User: The target is a DUF6415 family natural product biosynthesis protein from Streptomyces chartreusis: MSTAHEDTDTHARGPAAMRATVSWFLDQRTLPRHETLKLWDQDLAGFLRQLIPAIEELAASLPPGDVSGRVASVAVGEARARLHEPEAAGLHGETERVKRLARSVVSLCDQHATLTALRMCLTCDKPIKSDEAPVP

The starting binder is a nanobody: EVQLAESGGGLVEPGGSLRLSCAASGRDFIILRMGWGRQAPGKQRELVATISLSEITTYVDSVKGRFTISRDNAKNTVYLQMNSLKPEDTAVYYCNAVPVTPDQPGEESWGQGTQVTVSS

Co-folded model of the target and the binder:
């Protein structure tokens, strides 16, 4: 298993930026060209591969059987299944497949925010702090 | 329309390092695939490094292990860290941006370039 990964959670590229990028894509009203779909497919899969381990780490820090952890696990399972869906034969079907990946990115960004808030509550000295992140 | 402003070029000895920066404006940075190209005298411009929206990177073989591309979405900036520079790296380096729009080919933009000279 990978052991040399730098934790990307320490950089400016967090789930909020991912969510904004993906929301932009989902708001587009025109059928994408095939070449554009390939680029989005790659980046959406890249976002999911970053989000999944982050969510699993957060869920592992919660009590066993926690409802939010279980909901997150279901969302991760769905995202993993979508990552393995085969390329569709036509442009319309492929667009729908890529949009499903995008919806999973939004879902996992929301799960990440929920789990982060719960983790902060369990470890927070000052529950409503407006000027600093409580995580070291 | 994307405006690209490069900086960080200069003279450096072989084996030295430089860090190039490129600030992007005029379009939403989060939909731009970014890259760096270079053009040596008498040669065609070549892309040497690219970085996708999700930070998937590519490099040409001649710079792998020596150059690192990165991006900072908060600052709308892309960087090229160049280590172990060789005289063959002497070129004008150009920032590159390609918007990933769903309904049209990416409109490629290039900056005005910054000179990198590696003296032998």
């Amino acid at each position: 298993m990978s052991t040399a990964h730098e934790d990307t959670d320490t950089h400016a590229r967090g789930p909020a930026a991912m969510r904004a990028t993906v929301s932009w894509f989902l708001d587009q009203r025109t059928l994408p060209r095939h070449e554009t779909l390939k680029l989005w497919d790659q980046d959406l899969a890249g976002f999911l591969r970053q989000l999944i381990p982050a969510i699993e780490e957060l869920a592992a820090s919660l009590p066993p059987g926690d409802v939010s952890g279980r909901v997150a696990s279901v969302a991760v399972g769905e995202a993993r299944a979508r990552l393995h869906e085969p390329e569709a034969a036509g442009l319309h079907g492929e667009t729908e497949r890529v949009k499903r990946l995008a919806r999973s990115v939004v879902s996992l960004c929301d799960q990440h925010a929920t789990l982060t808030a719960l983790r902060m509550c369990l470890t927070c000295d000052k529950p409503i702090k407006s000027d600093e992140a409580p995580v070291p | 329309e994307v405006q690209l402003a490069e900086s960080g070029g200069g003279l450096v000895e072989p084996g030295g390092s430089l860090r190039l920066s490129c600030a992007a404006s005029g379009r939403d940075f989060i939909i731009l695939r970014m890259g760096w190209g270079r053009q040596a005298p008498g040669k065609q411009r070549e892309l040497v490094a690219t970085i996708s929206l999700s930070e998937i990177t590519t490099y040409v073989d001649s710079v792998k292990g020596r150059f690192t591309i990165s991006r900072d979405n908060a600052k709308n900036t892309v960087y090229l860290q160049m280590n172990s520079l060789k005289p063959e790296d002497t070129a004008v380096y150009y920032c590159n941006a390609v918007p990933v729009t769903p309904d049209q080919p990416g409109e490629e933009s290039w900056g005005q370039g910054t000179q990198v000279t590696v003296s032998s």

Where does it sit?

Model: It sits on target helices and the loop between them. With each chain numbered sequentially, not by an antibody scheme, CDR1 meets target A20, T21, W24, L39 and D43. CDR2 lies along the helix from target W40 to Q50, while CDR3 reaches target W24, T36, L39, W40 and the loop from Q28 to R33. All structures and binding effects here are computed, not measured, and may be mistaken.

User: The first round mutates S to D at position 54. Can this variant out-bind the starting design, our reference?

Model: No, it is predicted to fall short. In CDR2, S54 hydrogen-bonds to target D43, makes backbone hydrogen bonds with D43 and Q50, and nestles against G46 and F47. The variant has no reliable pose, perhaps because aspartate puts a negative charge beside the acidic target D43.

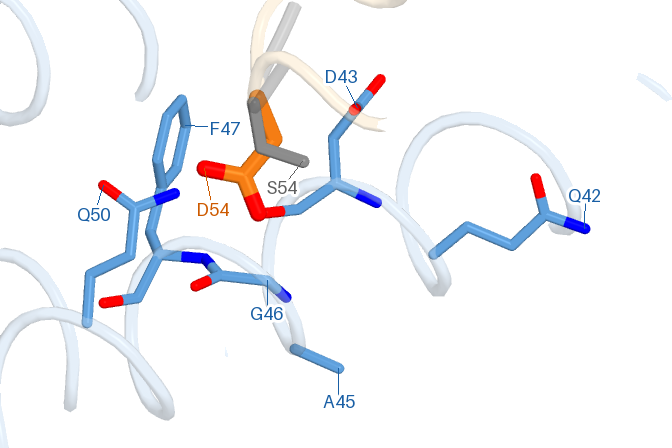
S to D at position 54, overlaid on the earlier pose near target D43 and Q50, with the old side chain gray, the new one orange and target residues blue. Only one of the repeated predictions is pictured each time, with dashes for its possible hydrogen bonds; the discussion ignores those that don't recur across predictions.

User: Does S to I at position 52 make this a better binder?

Model: No, a worse one, as modelled. Binder S52 also hydrogen-bonds to target D43. Isoleucine replaces its hydroxyl with hydrocarbon, which may be why the variant cannot be placed with confidence.

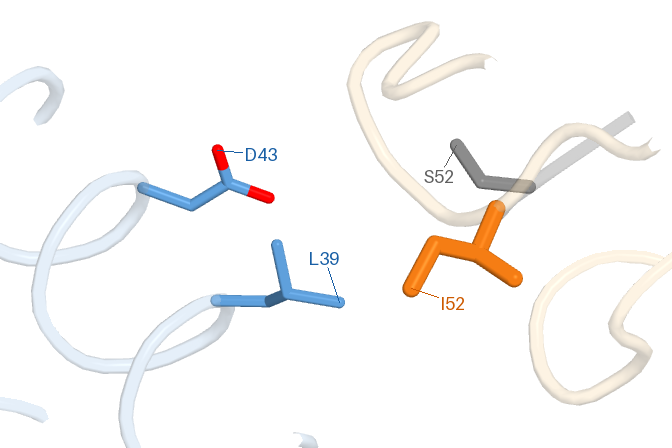
S to I at position 52, with target L39 and D43.

User: Would swapping the reference for a variant with P to I at position 105 improve our hit?

Model: Yes, a large predicted improvement, and it becomes the reference. This CDR3 proline rests on target R33, whereas isoleucine lies against target E35 and L39. Binder P102 gains contact with target F25 and a backbone hydrogen bond with T36, although binder I30 loses target A20 and binder V100 loses target W40. Hydrophobic contact with target L39 and a less constrained loop could both contribute.

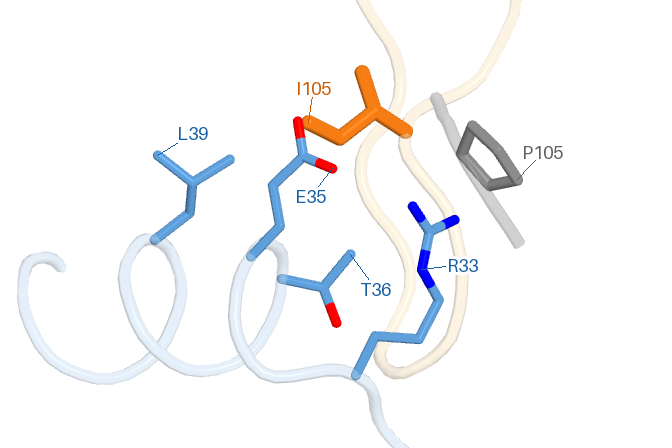
P to I at position 105, with target R33, E35 and L39.

User: Is S to Y at position 54 an upgrade or a downgrade?

Model: A large predicted downgrade, with no dependable pose. Serine fits closely against target D43, G46 and F47, probably leaving no room for an aromatic ring.

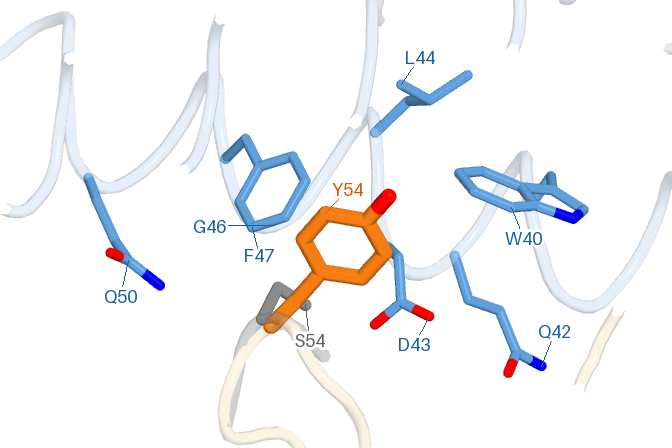
S to Y at position 54, overlaid on the earlier pose near target D43, G46 and F47.

User: Is the variant with R to S at position 33 a poorer binder than the reference?

Model: Yes, it is predicted to be poorer. The binder's R33, in CDR1, forms a salt bridge with target D43 and leans on L39. Serine keeps no lasting contact, presumably lacking both the reach and the charge.

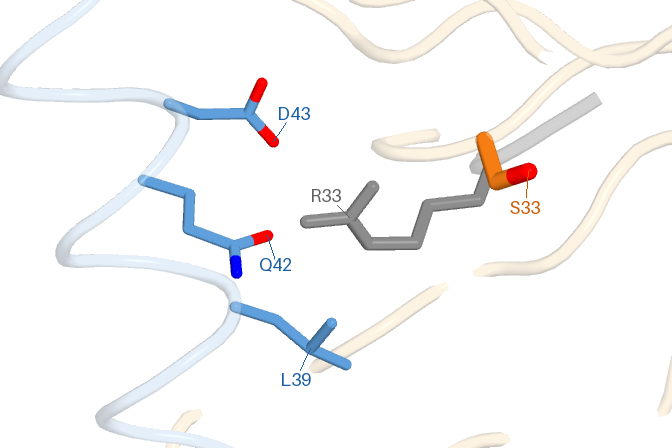
R to S at binder position 33, with target L39 and D43.

User: Can the variant with I to H at position 56 out-bind the reference?

Model: No, the prediction is a tie, so isoleucine stays. Histidine gives up this CDR2 position's contact with target Q42, while binder E55 picks up target R13. The changes may cancel, or both may matter little.

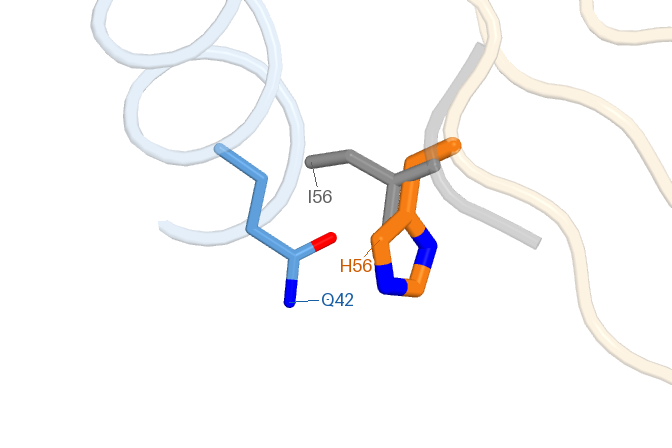
I to H at position 56, with target Q42.

User: Does S to N at position 54 make a better binder?

Model: No, a much worse one in the prediction, with uncertain placement. Asparagine can hydrogen-bond, but its larger amide probably cannot fit where serine's hydroxyl meets target D43.

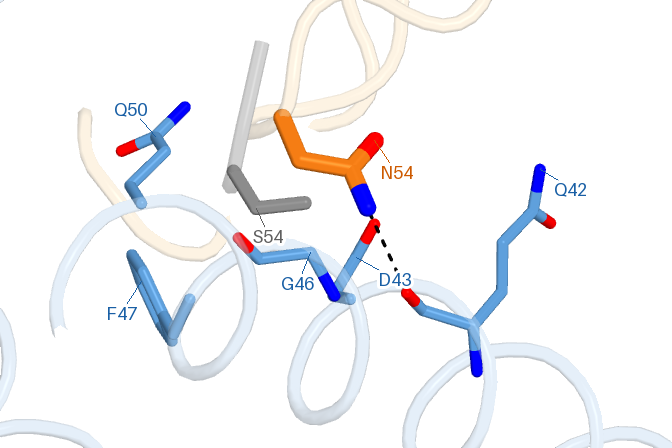
S to N at position 54, with target D43, G46 and Q50.

User: Would adopting S to V at position 54 improve our hit?

Model: No, a large setback is predicted, and no convincing pose emerges. Valine removes the hydroxyl that bonds to target D43, and its branches may crowd target G46 and F47.

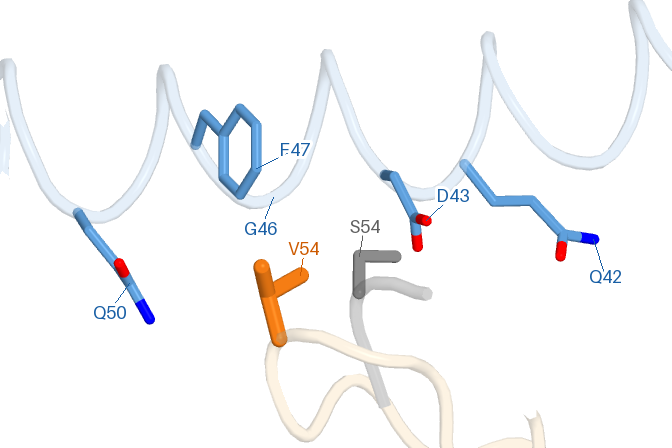
S to V at position 54, with target D43, G46 and F47.

User: Is S to F at position 52 an upgrade or a downgrade?

Model: A steep computed downgrade, leaving the pose in doubt. Like isoleucine, phenylalanine cannot replace serine's hydrogen bond to target D43, and it likely forces nonpolar bulk against that charge.

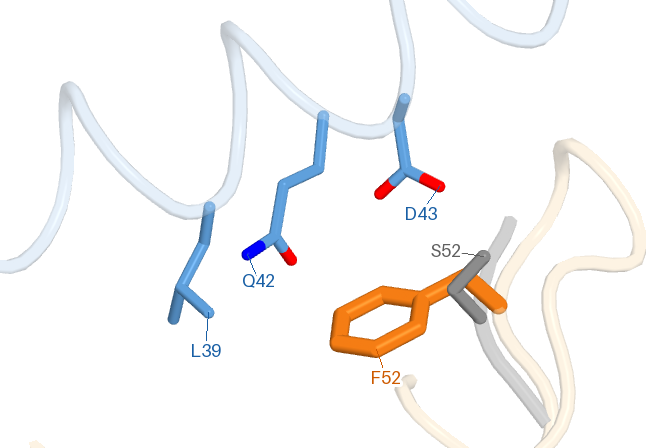
S to F at position 52, overlaid on the earlier pose near target L39, Q42 and D43.

User: Does S to T at position 54 give a poorer binder than the reference?

Model: Yes, a far poorer one by prediction, without a trustworthy pose. Threonine retains a hydroxyl, so its extra methyl group appears to be too much for serine's niche beside target D43 and G46.

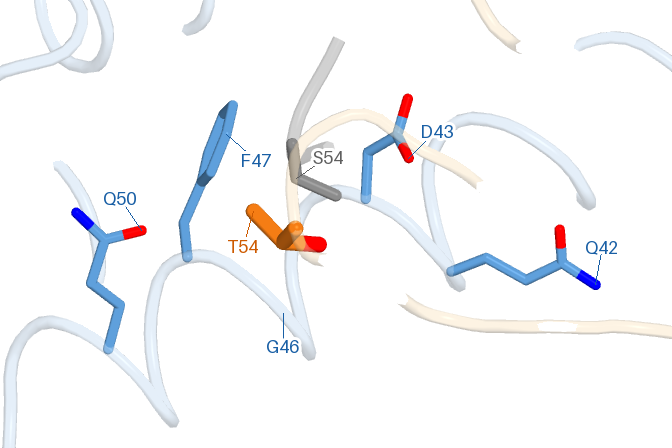
S to T at position 54, with target D43, G46 and F47.

User: Can the variant with G to L at position 106 out-bind the reference?

Model: Yes, it is predicted to, and L106 joins I105 in the reference. Neither glycine nor leucine holds a steady target contact in this round, and binder P102 loses its backbone hydrogen bond with target R33. The contacts don't explain the gain, though replacing flexible glycine might steady CDR3.

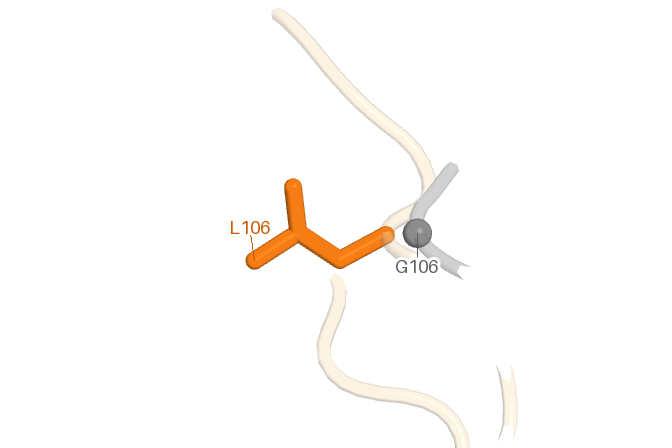
G to L at position 106, with no target residue near enough to draw.

User: Does L to M at position 32 make a better binder?

Model: Yes, it does in the prediction, and M32 is carried forward too. This CDR1 position has no consistent target contact before or after, so the effect is probably indirect. Binder V100 regains packing and a backbone hydrogen bond with target W40, and binder P102 gains contact with target P32. Meanwhile, binder T101 and D103 lose backbone hydrogen bonds with target W40 and R33 respectively, and binder I105 leaves target E35.

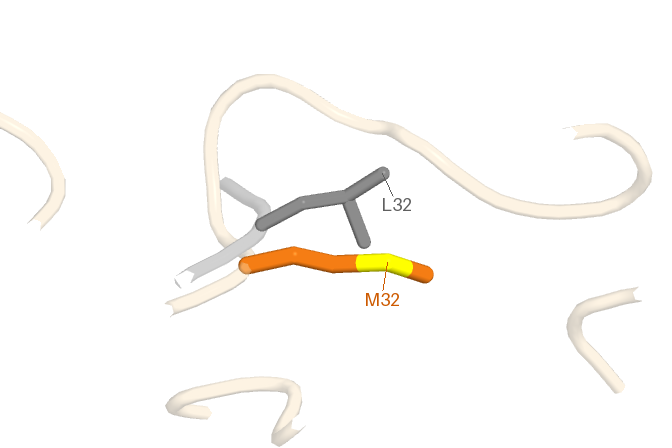
L to M at position 32, with no target residue near enough to draw.

User: Would switching to R to M at position 33 improve our hit?

Model: No, it is a major predicted setback, with no reliable pose. In the reference, this arginine touches target L39, hydrogen-bonds to Q42 and pairs with D43. Methionine is long but neutral, so its result and serine's together suggest that the charged tip matters.

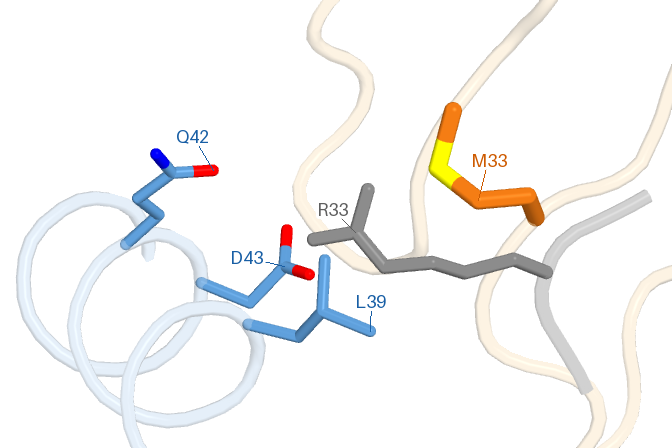
R to M at binder position 33, with target L39, Q42 and D43.

User: Is V to I at position 98 an upgrade or a downgrade?

Model: A predicted downgrade. Neither residue steadily touches the target, but the added bulk may nudge CDR3. Binder V100 loses its hold on target W40, and binder P102 loses target P32. Binder T101 gains a backbone hydrogen bond with target W40, and binder I105 gains target E35 and L39, apparently without making up the loss.

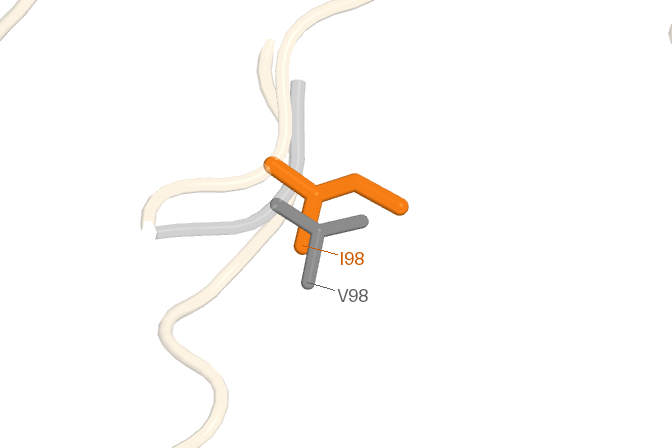
V to I at position 98, with no target residue near enough to draw.

User: On the current reference, does S to V at position 54 give a poorer binder?

Model: Yes, again far poorer as modelled. Serine's bonds with target D43 and Q50 give way to an uncertain pose, so the mutations at binder positions 32 and 106 don't seem to make this spot more tolerant.

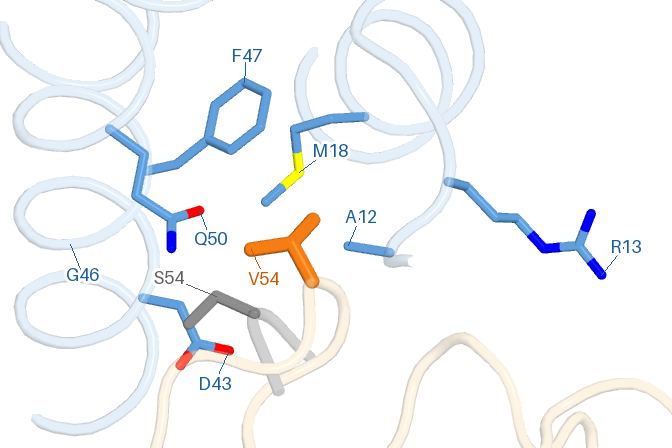
S to V at position 54, with target residues including D43, F47 and Q50.

User: Can the variant with I to K at position 31 out-bind the reference?

Model: No, it is expected to fall far short. This CDR1 isoleucine lies against target W24 and W40, while lysine keeps only W24. Binder I30 also loses target A20 and a backbone hydrogen bond with T21, and binder V100 loses target T36. A charge probably suits this aromatic patch poorly.

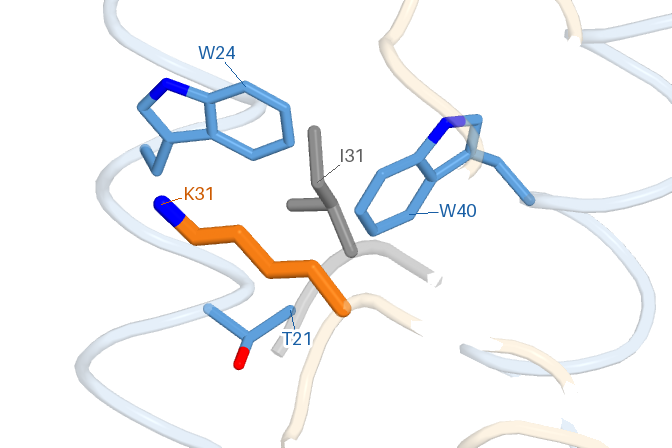
I to K at position 31, with target T21, W24 and W40.

User: Does L to Q at position 53 make a better binder?

Model: No, a much worse one by prediction. This CDR2 leucine rests against target W40 and D43, with a backbone hydrogen bond to the latter. The variant has no convincing pose, plausibly because a polar amide covers tryptophan less well.

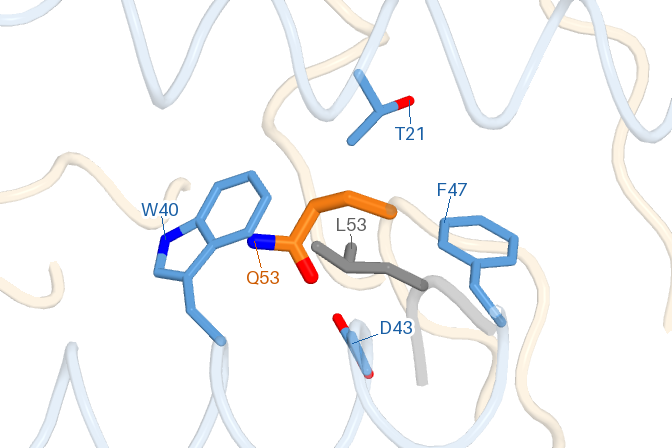
L to Q at position 53, with target W40, D43 and F47.

User: Would taking P to R at position 102 improve our hit?

Model: No, a large computed setback. This CDR3 proline tucks among target W24, F25, Q28 and P32, with backbone hydrogen bonds to target R33 and T36. Arginine keeps none of these contacts, and the pose shifts. Binder T101 gains a hydrogen bond with target W40, but binder V100 loses its bond there and its contact with target T36, and binder D103 loses its bond to target T30. The pocket seems to suit a compact, nonpolar ring.

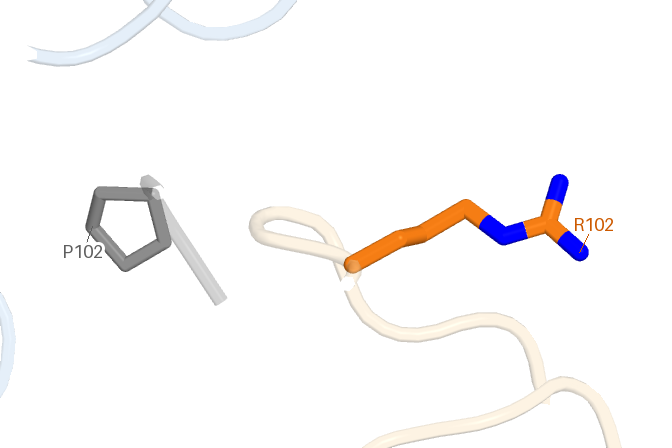
P to R at position 102, with the old binder overlaid on the new pose and no target residue near enough to draw.

User: Which design is best overall?

Model: The one combining L to M at position 32, P to I at position 105 and G to L at position 106: EVQLAESGGGLVEPGGSLRLSCAASGRDFIIMRMGWGRQAPGKQRELVATISLSEITTYVDSVKGRFTISRDNAKNTVYLQMNSLKPEDTAVYYCNAVPVTPDQILEESWGQGTQVTVSS

It is predicted to bind far better than the start, with moderate confidence in its interface. In this final model, binder L106 lies against target E35, T36 and L39, while binder I105 has no steady contact. That differs from the rounds that introduce them, so which residue covers this patch is uncertain.

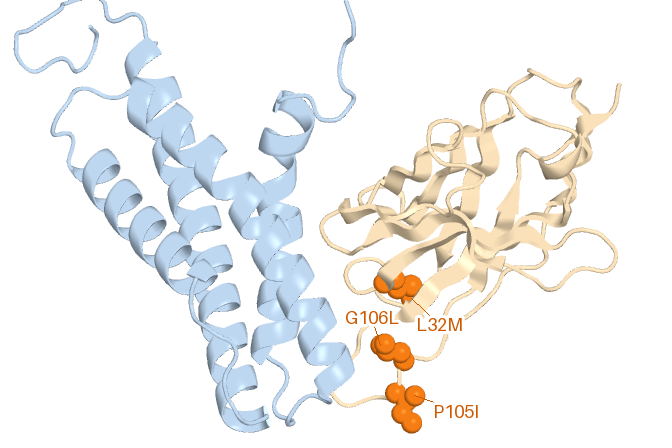
The final complex, with the target pale blue, the binder pale orange and the side chains that differ from the start as orange spheres.

User: What does this target want from a binder?

Model: The predictions favor surrounding target D43 with an arginine at binder position 33 and small hydroxyl-bearing serines at 52 and 54. They favor hydrophobic binder residues I31, L53 and V100 around target W40, and proline at binder position 102 against target W24 and F25. The modelled gains come from aliphatic side chains at binder positions 105 and 106, near target E35 and L39, and from methionine at 32, probably acting indirectly.

In the binder, they argue against enlarging either serine, even to threonine at 54, removing the charge at 33, adding bulk at 98, or putting charged or polar side chains at 31, 53 and 102.